# Interface substitutions in a minibinder against an Ounavirinae endolysin

The target is an endolysin from unclassified Ounavirinae.

Target sequence: MNTSQQGLRALMKSEAFRADAYQDSVGKWTIGYGTIKLDGKPVQKGQRITQERAAGALAEFCTGMEAALNTALLGADTKQHEFDAFINLGYNIGTAGMIGSSALRLHVEGNKRAAADAFLLWNKGTINGIKQTIVGLSNRRTRERAMYLNGVYVM

Starting binder sequence: MKKRIKVKFSGPKKKKKIKELEKKVSDFQEENQGEDDEELPSFIAAVAFFAKQIAKKYNLKVKIFVDEKLLKVVKEENIEFEFEVEN

Structure prediction before any mutation:
């Protein structure tokens, strides 16, 4: 399966474009639509990107996640909006976070309601060495849960 | 962070195919290995699940080897996969 155009548009809205490299809430250098690696190298202070190049980088990252997700799904009953929700999650928490999640495991086991609720677990960030709930992450997980359960692409 | 998870497949497949599948897991690990110890439990779970799903697809057995540091993380975080200790 591949990410739908609706799924890609929702993801780009969630990530918002930034032309100049910046540090995220945990200090990682980030650019474009939330890109942390560009041409195989970590994003660095002072880097700049066009919107077109950033969209290409997002699409490239999604291609890698799609390959990993399709392997892990092993032909489990997966609707397009469910697939798109996992890609949206994985873009934010990382491919490993998504593949290793209880959300994906529960989905593969056929427990779609529990899988949807497991999206909500991914709402923590570390600020000054303290792991705490981040409201923005909780809100994003709620929207991704709605995408997973009901095919609602509101971001 | 160095590769700290080894995956071995066994079963009724040719050695070339088994090496190909083991490389697929090794590549996944390499592409997704972070430097942040806070992400280590998720990373271990991801490699284990990815390998288990490959083994299931090809009707293979899988053994997942970790060092003692990673085994401690598995136990502390209650990661529910079977792991072998390296050596």
């Amino acid at each position: 399966m591949n990410t739908s155009q609706q799924g890609l548009r929702a993801l780009m809205k969630s990530e918002a474009f930034r032309a100049d490299a910046y540090q995220d809430s945990v200090g990682k250098w980030t650019i474009g639509y939330g890109t942390i690696k560009l041409d195989g190298k970590p994003v660095q202070k002072g880097q700049r990107i066009t919107q077109e190049r950033a969209a290409g980088a997002l699409a490239e990252f999604c291609t890698g996640m799609e390959a990993a997700l399709n392997t892990a799904l092993l032909g489990a009953d997966t609707k397009q909006h469910e697939f798109d929700a996992f890609i949206n999650l994985g873009y934010n928490i990382g491919t490993a976070g998504m593949i290793g999640s209880s959300a994906l495991r529960l989905h593969v086991e056929g427990n779609k309601r529990a899988a949807a609720d497991a999206f909500l677990l991914w709402n923590k960030g570390t600020i000054n060495g303290i792991k705490q709930t981040i409201v923005g992450l909780s809100n994003r997980r709620t929207r991704e849960r709605a995408m997973y359960l009901n095919g609602v692409y509101v971001m | 962070m160095k590769k700290r998870i080894k995956v071995k497949f066994s079963g009724p497949k040719k050695k070339k195919k088994i090496k190909e599948l083991e490389k697929k897991v090794s590549d996944f690990q390499e592409e997704n290995q972070g430097e942040d110890d806070e992400e280590l439990p998720s990373f271990i779970a991801a490699v284990a699940f990815f390998a288990k799903q490959i083994a299931k697809k090809y009707n293979l057995k899988v053994k997942i080897f970790v060092d003692e540091k990673l085994l401690k993380v598995v136990k502390e975080e209650n990661i529910e996969f079977e792991f072998e200790v390296e050596n």

All structures and binding changes described here are computed predictions, not experimental observations.

## The binder's second helix

The first mutant is p.Glu38Lys/p.Phe49Asp. In the starting binder, Glu38 hydrogen-bonds to target Thr126, and Phe49 rests against target Ala72, Leu104, Arg105 and Val108. With these substitutions, the binder is predicted to rank far below the start, which remains the running best. No reliable binding geometry emerges. Burying a carboxylate in a largely nonpolar site is a plausible cause, although the charge reversal at position 38 may contribute.

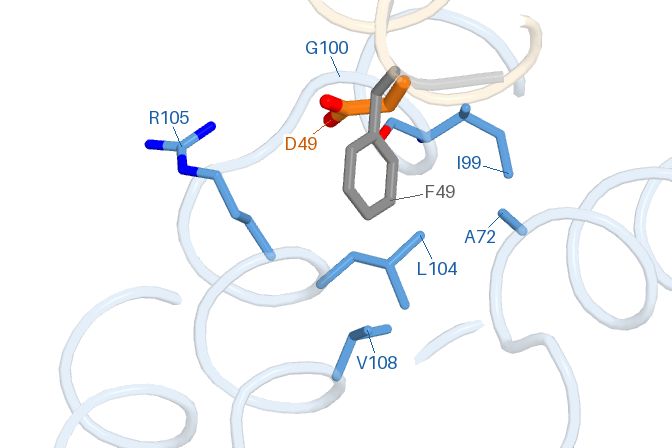
p.Phe49Asp overlaid on the earlier pose, with the old side chain gray, the new one orange and target residues, including Ala72, Leu104, Arg105 and Val108, blue. Only one of the repeated predictions is pictured each time, with dashes for its possible hydrogen bonds; the discussion ignores those that don't recur across predictions.

In p.Gln53Glu/p.Lys57Arg, the original glutamine contacts target Ala72 and hydrogen-bonds to its backbone, while the lysine lies against target Leu74. Computed binding is far weaker, and the mutant cannot be placed with confidence. Glutamate lacks the glutamine side chain's hydrogen-bond donor, so it probably cannot keep the backbone bond.

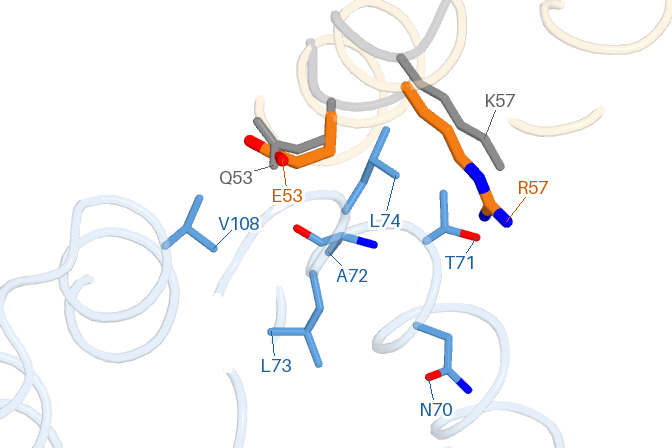
p.Gln53Glu/p.Lys57Arg beside target Ala72, Leu73 and Leu74.

The mutant p.Glu39Lys/p.Phe50Glu replaces a glutamate with no persistent target contact and a phenylalanine that covers target Ala68 and Thr71. The predicted consequence is greatly weakened binding. The bound arrangement is uncertain, but a charged side chain is presumably a poor replacement for a ring lying over methyl groups.

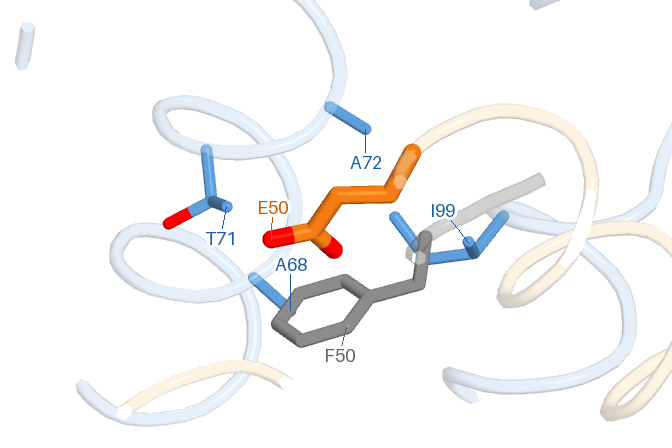
p.Phe50Glu overlaid on the earlier pose, near target Ala68, Thr71, Ala72 and Ile99.

In p.Ser42Asn/p.Ala46Gly, the original serine only grazes target Ala96, Gly97, Gly100 and Trp122, and the alanine sits against target Ala96 and Ile99. The prediction marks this as probably a better binder, and it becomes the running best. Asn42 settles against target Gly97 and Trp122, while Gly46 makes only slight contact. Binder Asn32 gains contact with target Ala96, and binder Phe49 with target Ile99. Removing a methyl group may let the helix approach more closely as the longer asparagine fills a gap, but the two effects cannot be separated.

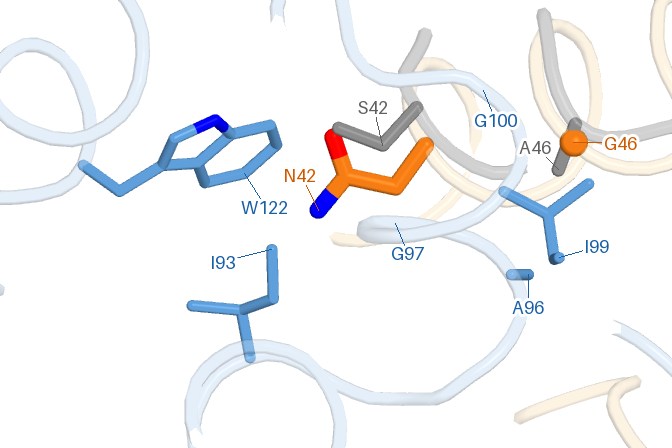
p.Ser42Asn/p.Ala46Gly facing target Ala96, Gly97, Ile99, Gly100 and Trp122.

The pair p.Glu38Asp/p.Phe49Ile alters the glutamate bonded to target Thr126 and the ring contacting target Ala72, Ile99, Leu104 and Arg105. It amounts to a large predicted downgrade, with no dependable pose. Isoleucine is nonpolar but shorter and branched, so this site may need the reach and flat shape of phenylalanine as well as its hydrophobicity.

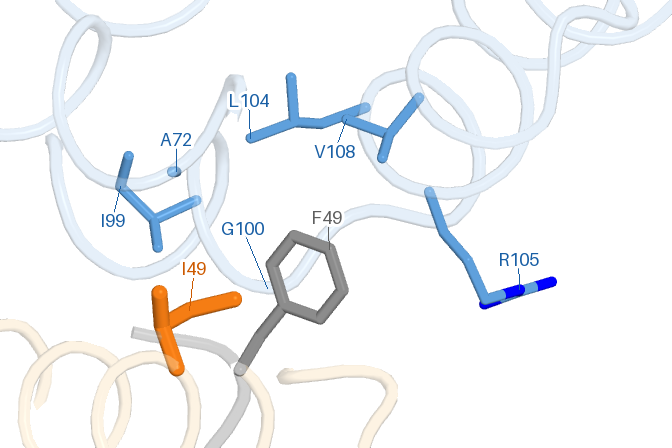
p.Phe49Ile among target Ala72, Ile99, Leu104, Arg105 and Val108.

## The second helix and the C-terminal loop and strand

The mutant p.Gln53Arg/p.Glu80Phe changes the glutamine bonded to the target Ala72 backbone and a loop glutamate without a stable target partner. The binder is predicted to rank alongside the running best, and neither substitution is kept. Arg53 bonds to the backbones of target Ala72 and Leu73 and contacts target Leu74 and Val108. Phe80 makes no lasting contact, and binder Phe49 loses target Ala72. Arginine appears to preserve the role of a long hydrogen-bond donor.

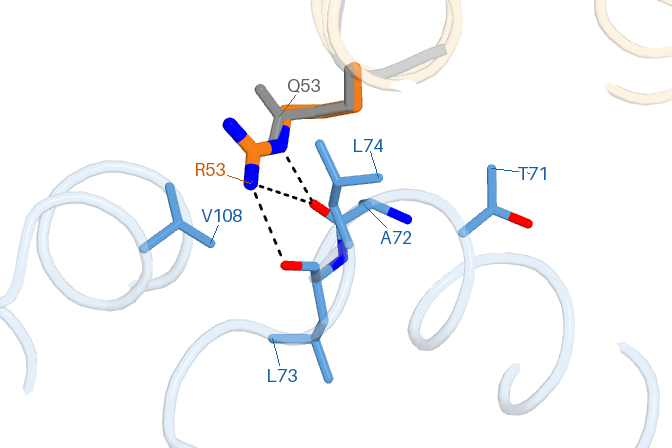
p.Gln53Arg beside target Ala72, Leu73, Leu74 and Val108.

In p.Asn42Thr/p.Lys57Ala, the outgoing asparagine touches target Gly97 and Trp122, and the lysine touches target Leu74. Computed binding is weaker. Thr42 keeps Trp122 but loses Gly97, whereas Ala57 still meets Leu74. The lost contact may account for the decline, as may the smaller surface that alanine offers.

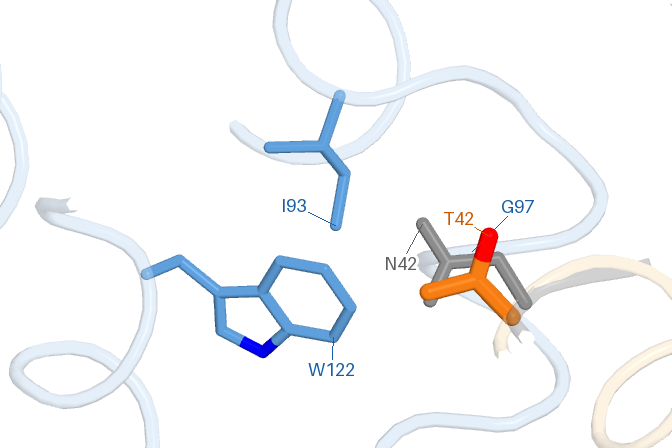
p.Asn42Thr near target Ile93, Gly97 and Trp122.

The single substitution p.Glu86Val affects a residue in the binder's third strand that has no sustained target contact. The modelled consequence is preserved binding, and the running best is unchanged. Valine also stays out of the interface, which fits the result, although binder Asn32 loses its contact with target Thr95.

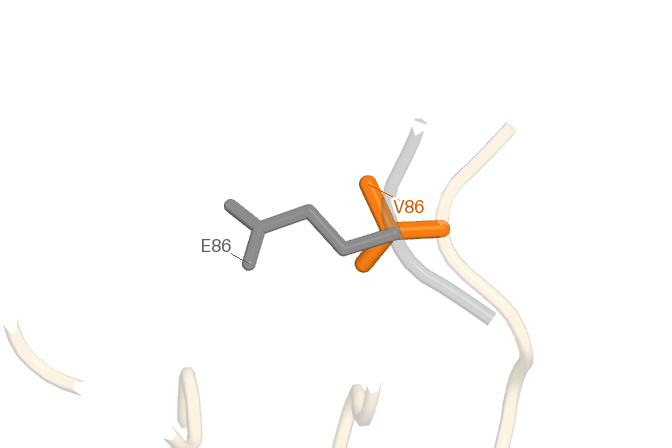
p.Glu86Val, with no target residue near enough to be shown.

The substitution p.Glu80Pro replaces the loop glutamate, which does not consistently reach the target. The prediction marks it as probably a better binder, and Pro80 joins Asn42 and Gly46 in the running best. Both Pro80 and its binder neighbour Phe81 now lie against target Arg105. Proline restricts backbone motion and may hold the loop in a shape that presents both rings to the arginine.

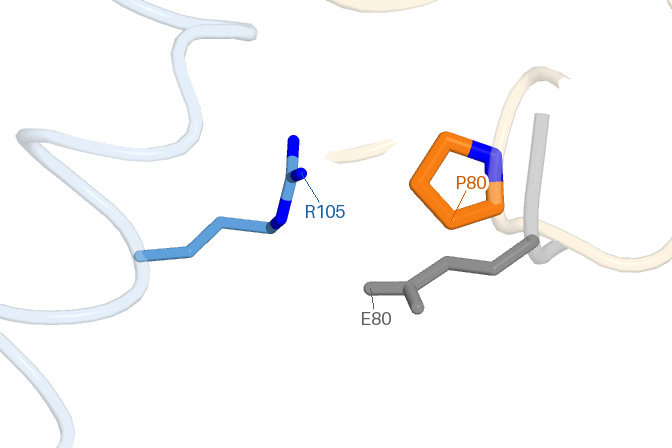
p.Glu80Pro next to target Arg105.

## The two helices and their target partners

In p.Asn42Glu/p.Gly46Ser, the original asparagine contacts target Gly97 and Trp122, and the glycine skims target Ala96, Ile99 and Gly100. The pair is a predicted downgrade to binding. Glu42 retains only Trp122. Ser46 presses on Ala96 and Ile99, but binder Asn32 and Phe49 lose their respective contacts with those same target residues. These are the contacts that arrived with p.Ser42Asn/p.Ala46Gly, suggesting that even a small side chain at position 46 holds the surfaces apart.

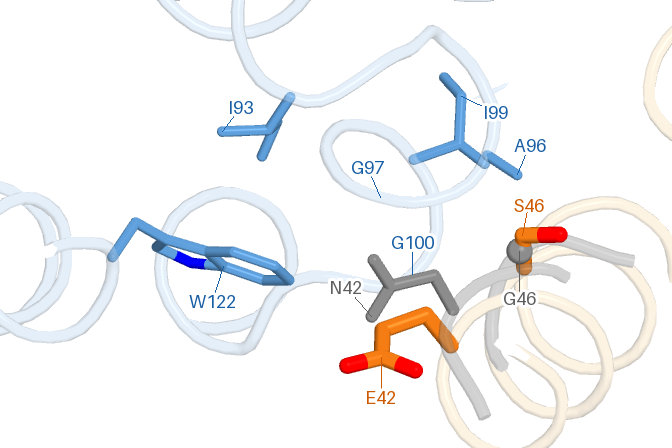
p.Asn42Glu/p.Gly46Ser facing target Ala96, Gly97, Ile99 and Trp122.

The substitution p.Phe28Leu removes a ring in the binder's first helix that spans target Ala68, Ala96 and Ile99. With it, the binder is expected to rank far below the running best. Leu28 only brushes target Ala68 and Thr95, and binder Asn42, Phe49 and Phe81 lose target Gly97, Ala72 and Arg105, respectively. Such scattered losses from one substitution suggest that the ring helps seat the whole binder.

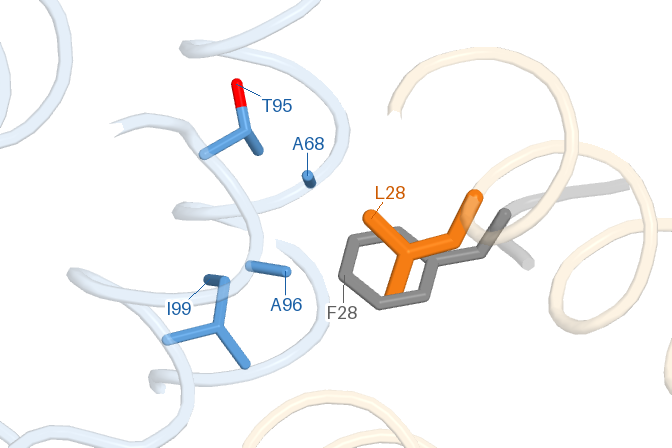
p.Phe28Leu opposite target Ala68, Thr95, Ala96 and Ile99.

Next, p.Lys57Arg alone replaces the lysine lying against target Leu74. Computed binding is essentially unaltered, and lysine is retained. Arginine makes the same contact, probably because both side chains offer a long aliphatic stem. This points to p.Gln53Glu as the main liability in the earlier pairing, although the background now differs.

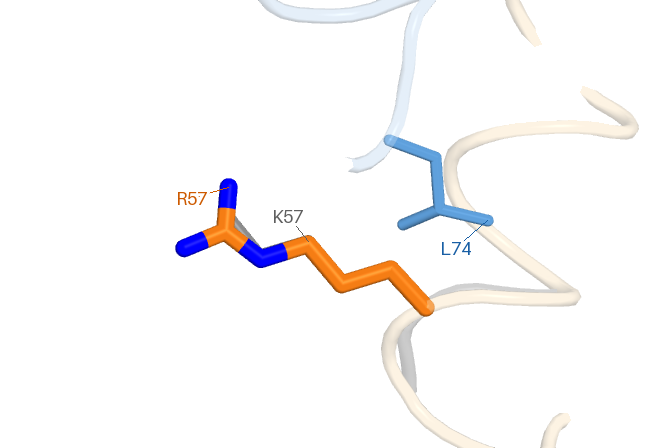
p.Lys57Arg alongside target Leu74.

In p.Asn32Leu/p.Phe81Gln, the original asparagine contacts target Thr95 and Ala96 and hydrogen-bonds to the Ala96 backbone, while the phenylalanine leans on target Arg105. The predicted consequence is much weaker binding. The binder shifts, with Leu32 against target Thr95, Ala96 and Ile99, and Gln81 just reaching target Lys131. New contacts include a salt bridge from binder Asp36 to target Lys28, but binder Ala45 loses target Gly100, and binder Phe49 loses target Ala72 and Ile99. The backbone bond, the loop ring or both may be needed to keep the central contacts aligned.

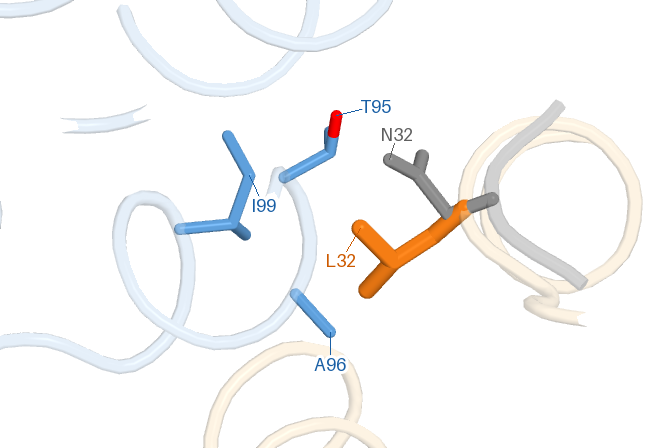
p.Asn32Leu near target Thr95, Ala96 and Ile99, with the earlier binder overlaid on the mutant's pose.

The mutant p.Phe28Met/p.Ala45Tyr changes the ring over target Ala68, Ala96 and Ile99 and the alanine against target Gly100. It represents a large downgrade in modelled binding. Met28 keeps only Ala96, and Tyr45 reaches target Gly100 and Arg105. The binder moves, bringing its Phe43 onto target Ala96 while its Asn32, Asn42 and Phe49 lose target Ala96, Gly97 and Ala72, respectively. Methionine may underfill its site, and tyrosine may overfill a close approach.

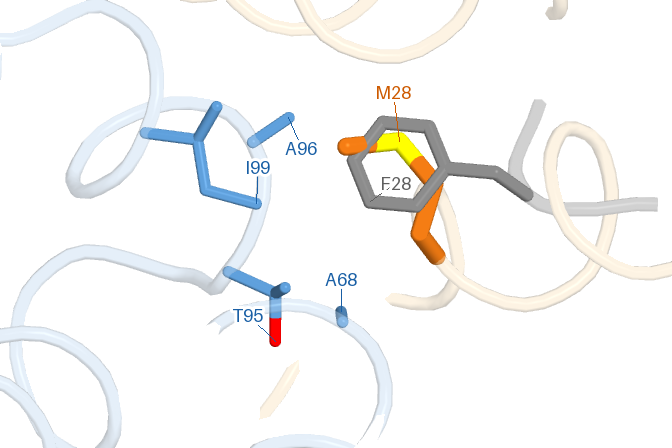
p.Phe28Met opposite target Ala68, Thr95, Ala96 and Ile99.

## Along the second helix, from target Thr126 to Thr71

The substitution p.Glu38Asp shortens a glutamate that, in the running best, has only marginal contact with target Thr126. The mutant is predicted to rank level with the running best and is not carried forward. Asp38 has no stable target partner, so this contact appears dispensable. By inference, p.Phe49Ile is the likelier source of the loss when the two are combined.

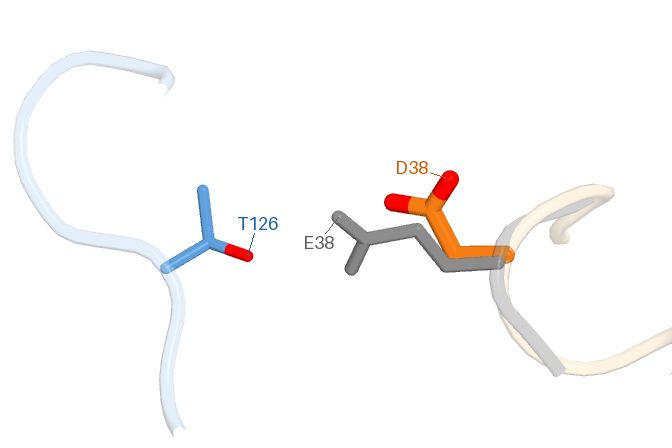
p.Glu38Asp near target Thr126.

In p.Gly46Gln, the residue replaced is the glycine that lightly touches target Ala96, Ile99 and Gly100. Computed binding is far weaker, and no trustworthy pose results. Glutamine probably cannot fit where the binder and target helices meet, in keeping with the milder disadvantage of designs carrying alanine or serine here.

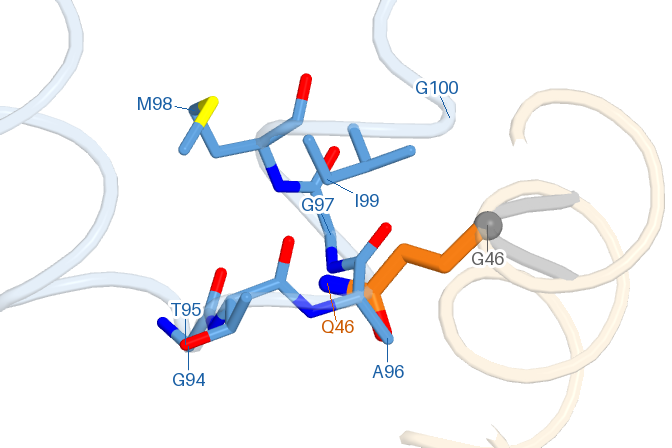
p.Gly46Gln overlaid on the earlier pose, facing target Ala96, Gly97, Ile99 and Gly100.

The pair p.Asn42Thr/p.Gln53Ile replaces the asparagine against target Gly97 and Trp122 and the glutamine bonded to the target Ala72 backbone. The expected consequence is severely weakened binding, and the binder's placement is unresolved. An isoleucine side chain cannot form the hydrogen bond, which may compound any cost of threonine at position 42.

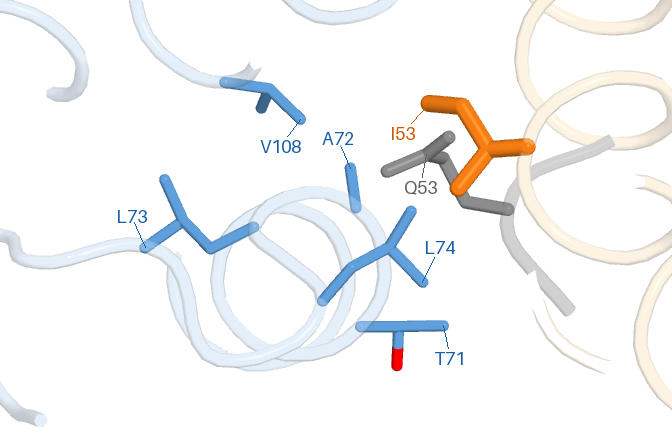
p.Gln53Ile beside target Thr71, Ala72, Leu73 and Leu74.

In p.Lys24Arg/p.Gln53Asn, the original first-helix lysine scarcely meets target Thr71, while the glutamine bonds to the target Ala72 backbone. The prediction marks this as probably a far worse binder, without a well-defined pose. Asparagine keeps the amide but is one methylene shorter and may not reach the backbone. A contribution from Arg24 cannot be excluded.

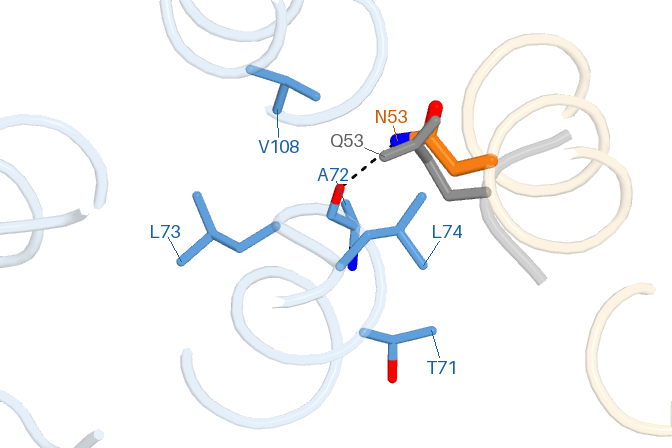
p.Gln53Asn beside target Thr71, Ala72, Leu73 and Leu74.

## The whole interface

The best design overall is p.Ser42Asn/p.Ala46Gly/p.Glu80Pro. It is predicted to bind far better than the start, and its interface is modelled with confidence.

Final binder sequence: MKKRIKVKFSGPKKKKKIKELEKKVSDFQEENQGEDDEELPNFIAGVAFFAKQIAKKYNLKVKIFVDEKLLKVVKEENIPFEFEVEN

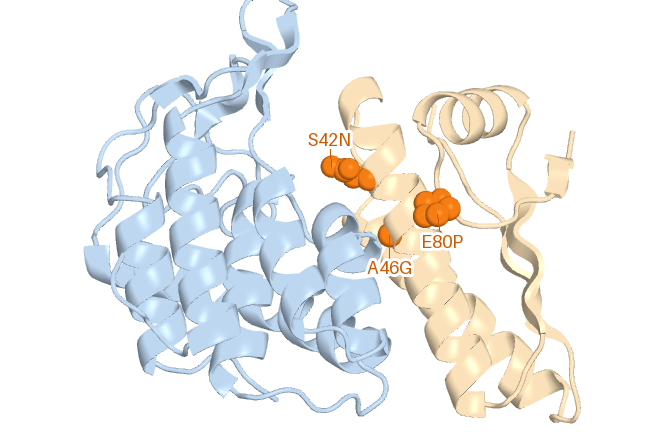
The final complex, with the target pale blue, the binder pale orange and the side chains that differ from the start as orange spheres.

The predictions favor a binder that lays aromatic rings across the target's largely nonpolar helical surface. Binder Phe28, Phe49 and Phe50 together cover the patch around target Ala68, Ala72, Ile99 and Leu104. The evidence is most direct for Phe28, where leucine alone is very costly. Mutants with isoleucine or aspartate at binder position 49, or glutamate at 50, also fare poorly, though each carries a second substitution.

Opposite target Ala96 to Gly100, the predictions favor very small binder residues, with glycine at 46 and alanine at 45. Around this centre they favor polar side chains of suitable reach: Asn42 against target Gly97 and Trp122, Asn32 at the target Ala96 backbone, and a long donor at position 53, glutamine or arginine, for the target Ala72 backbone. These polar preferences rest on paired substitutions. In the binder's loop, proline at 80 is favored, joining Phe81 against target Arg105.

Binder positions 38 and 57 tolerate conservative changes, and position 86 tolerates valine, all without predicted gain. What the predictions disfavor is shrinking or charging the aromatic residues, adding bulk where the helices meet, and removing or shortening the side chains that hydrogen-bond to the target's backbone.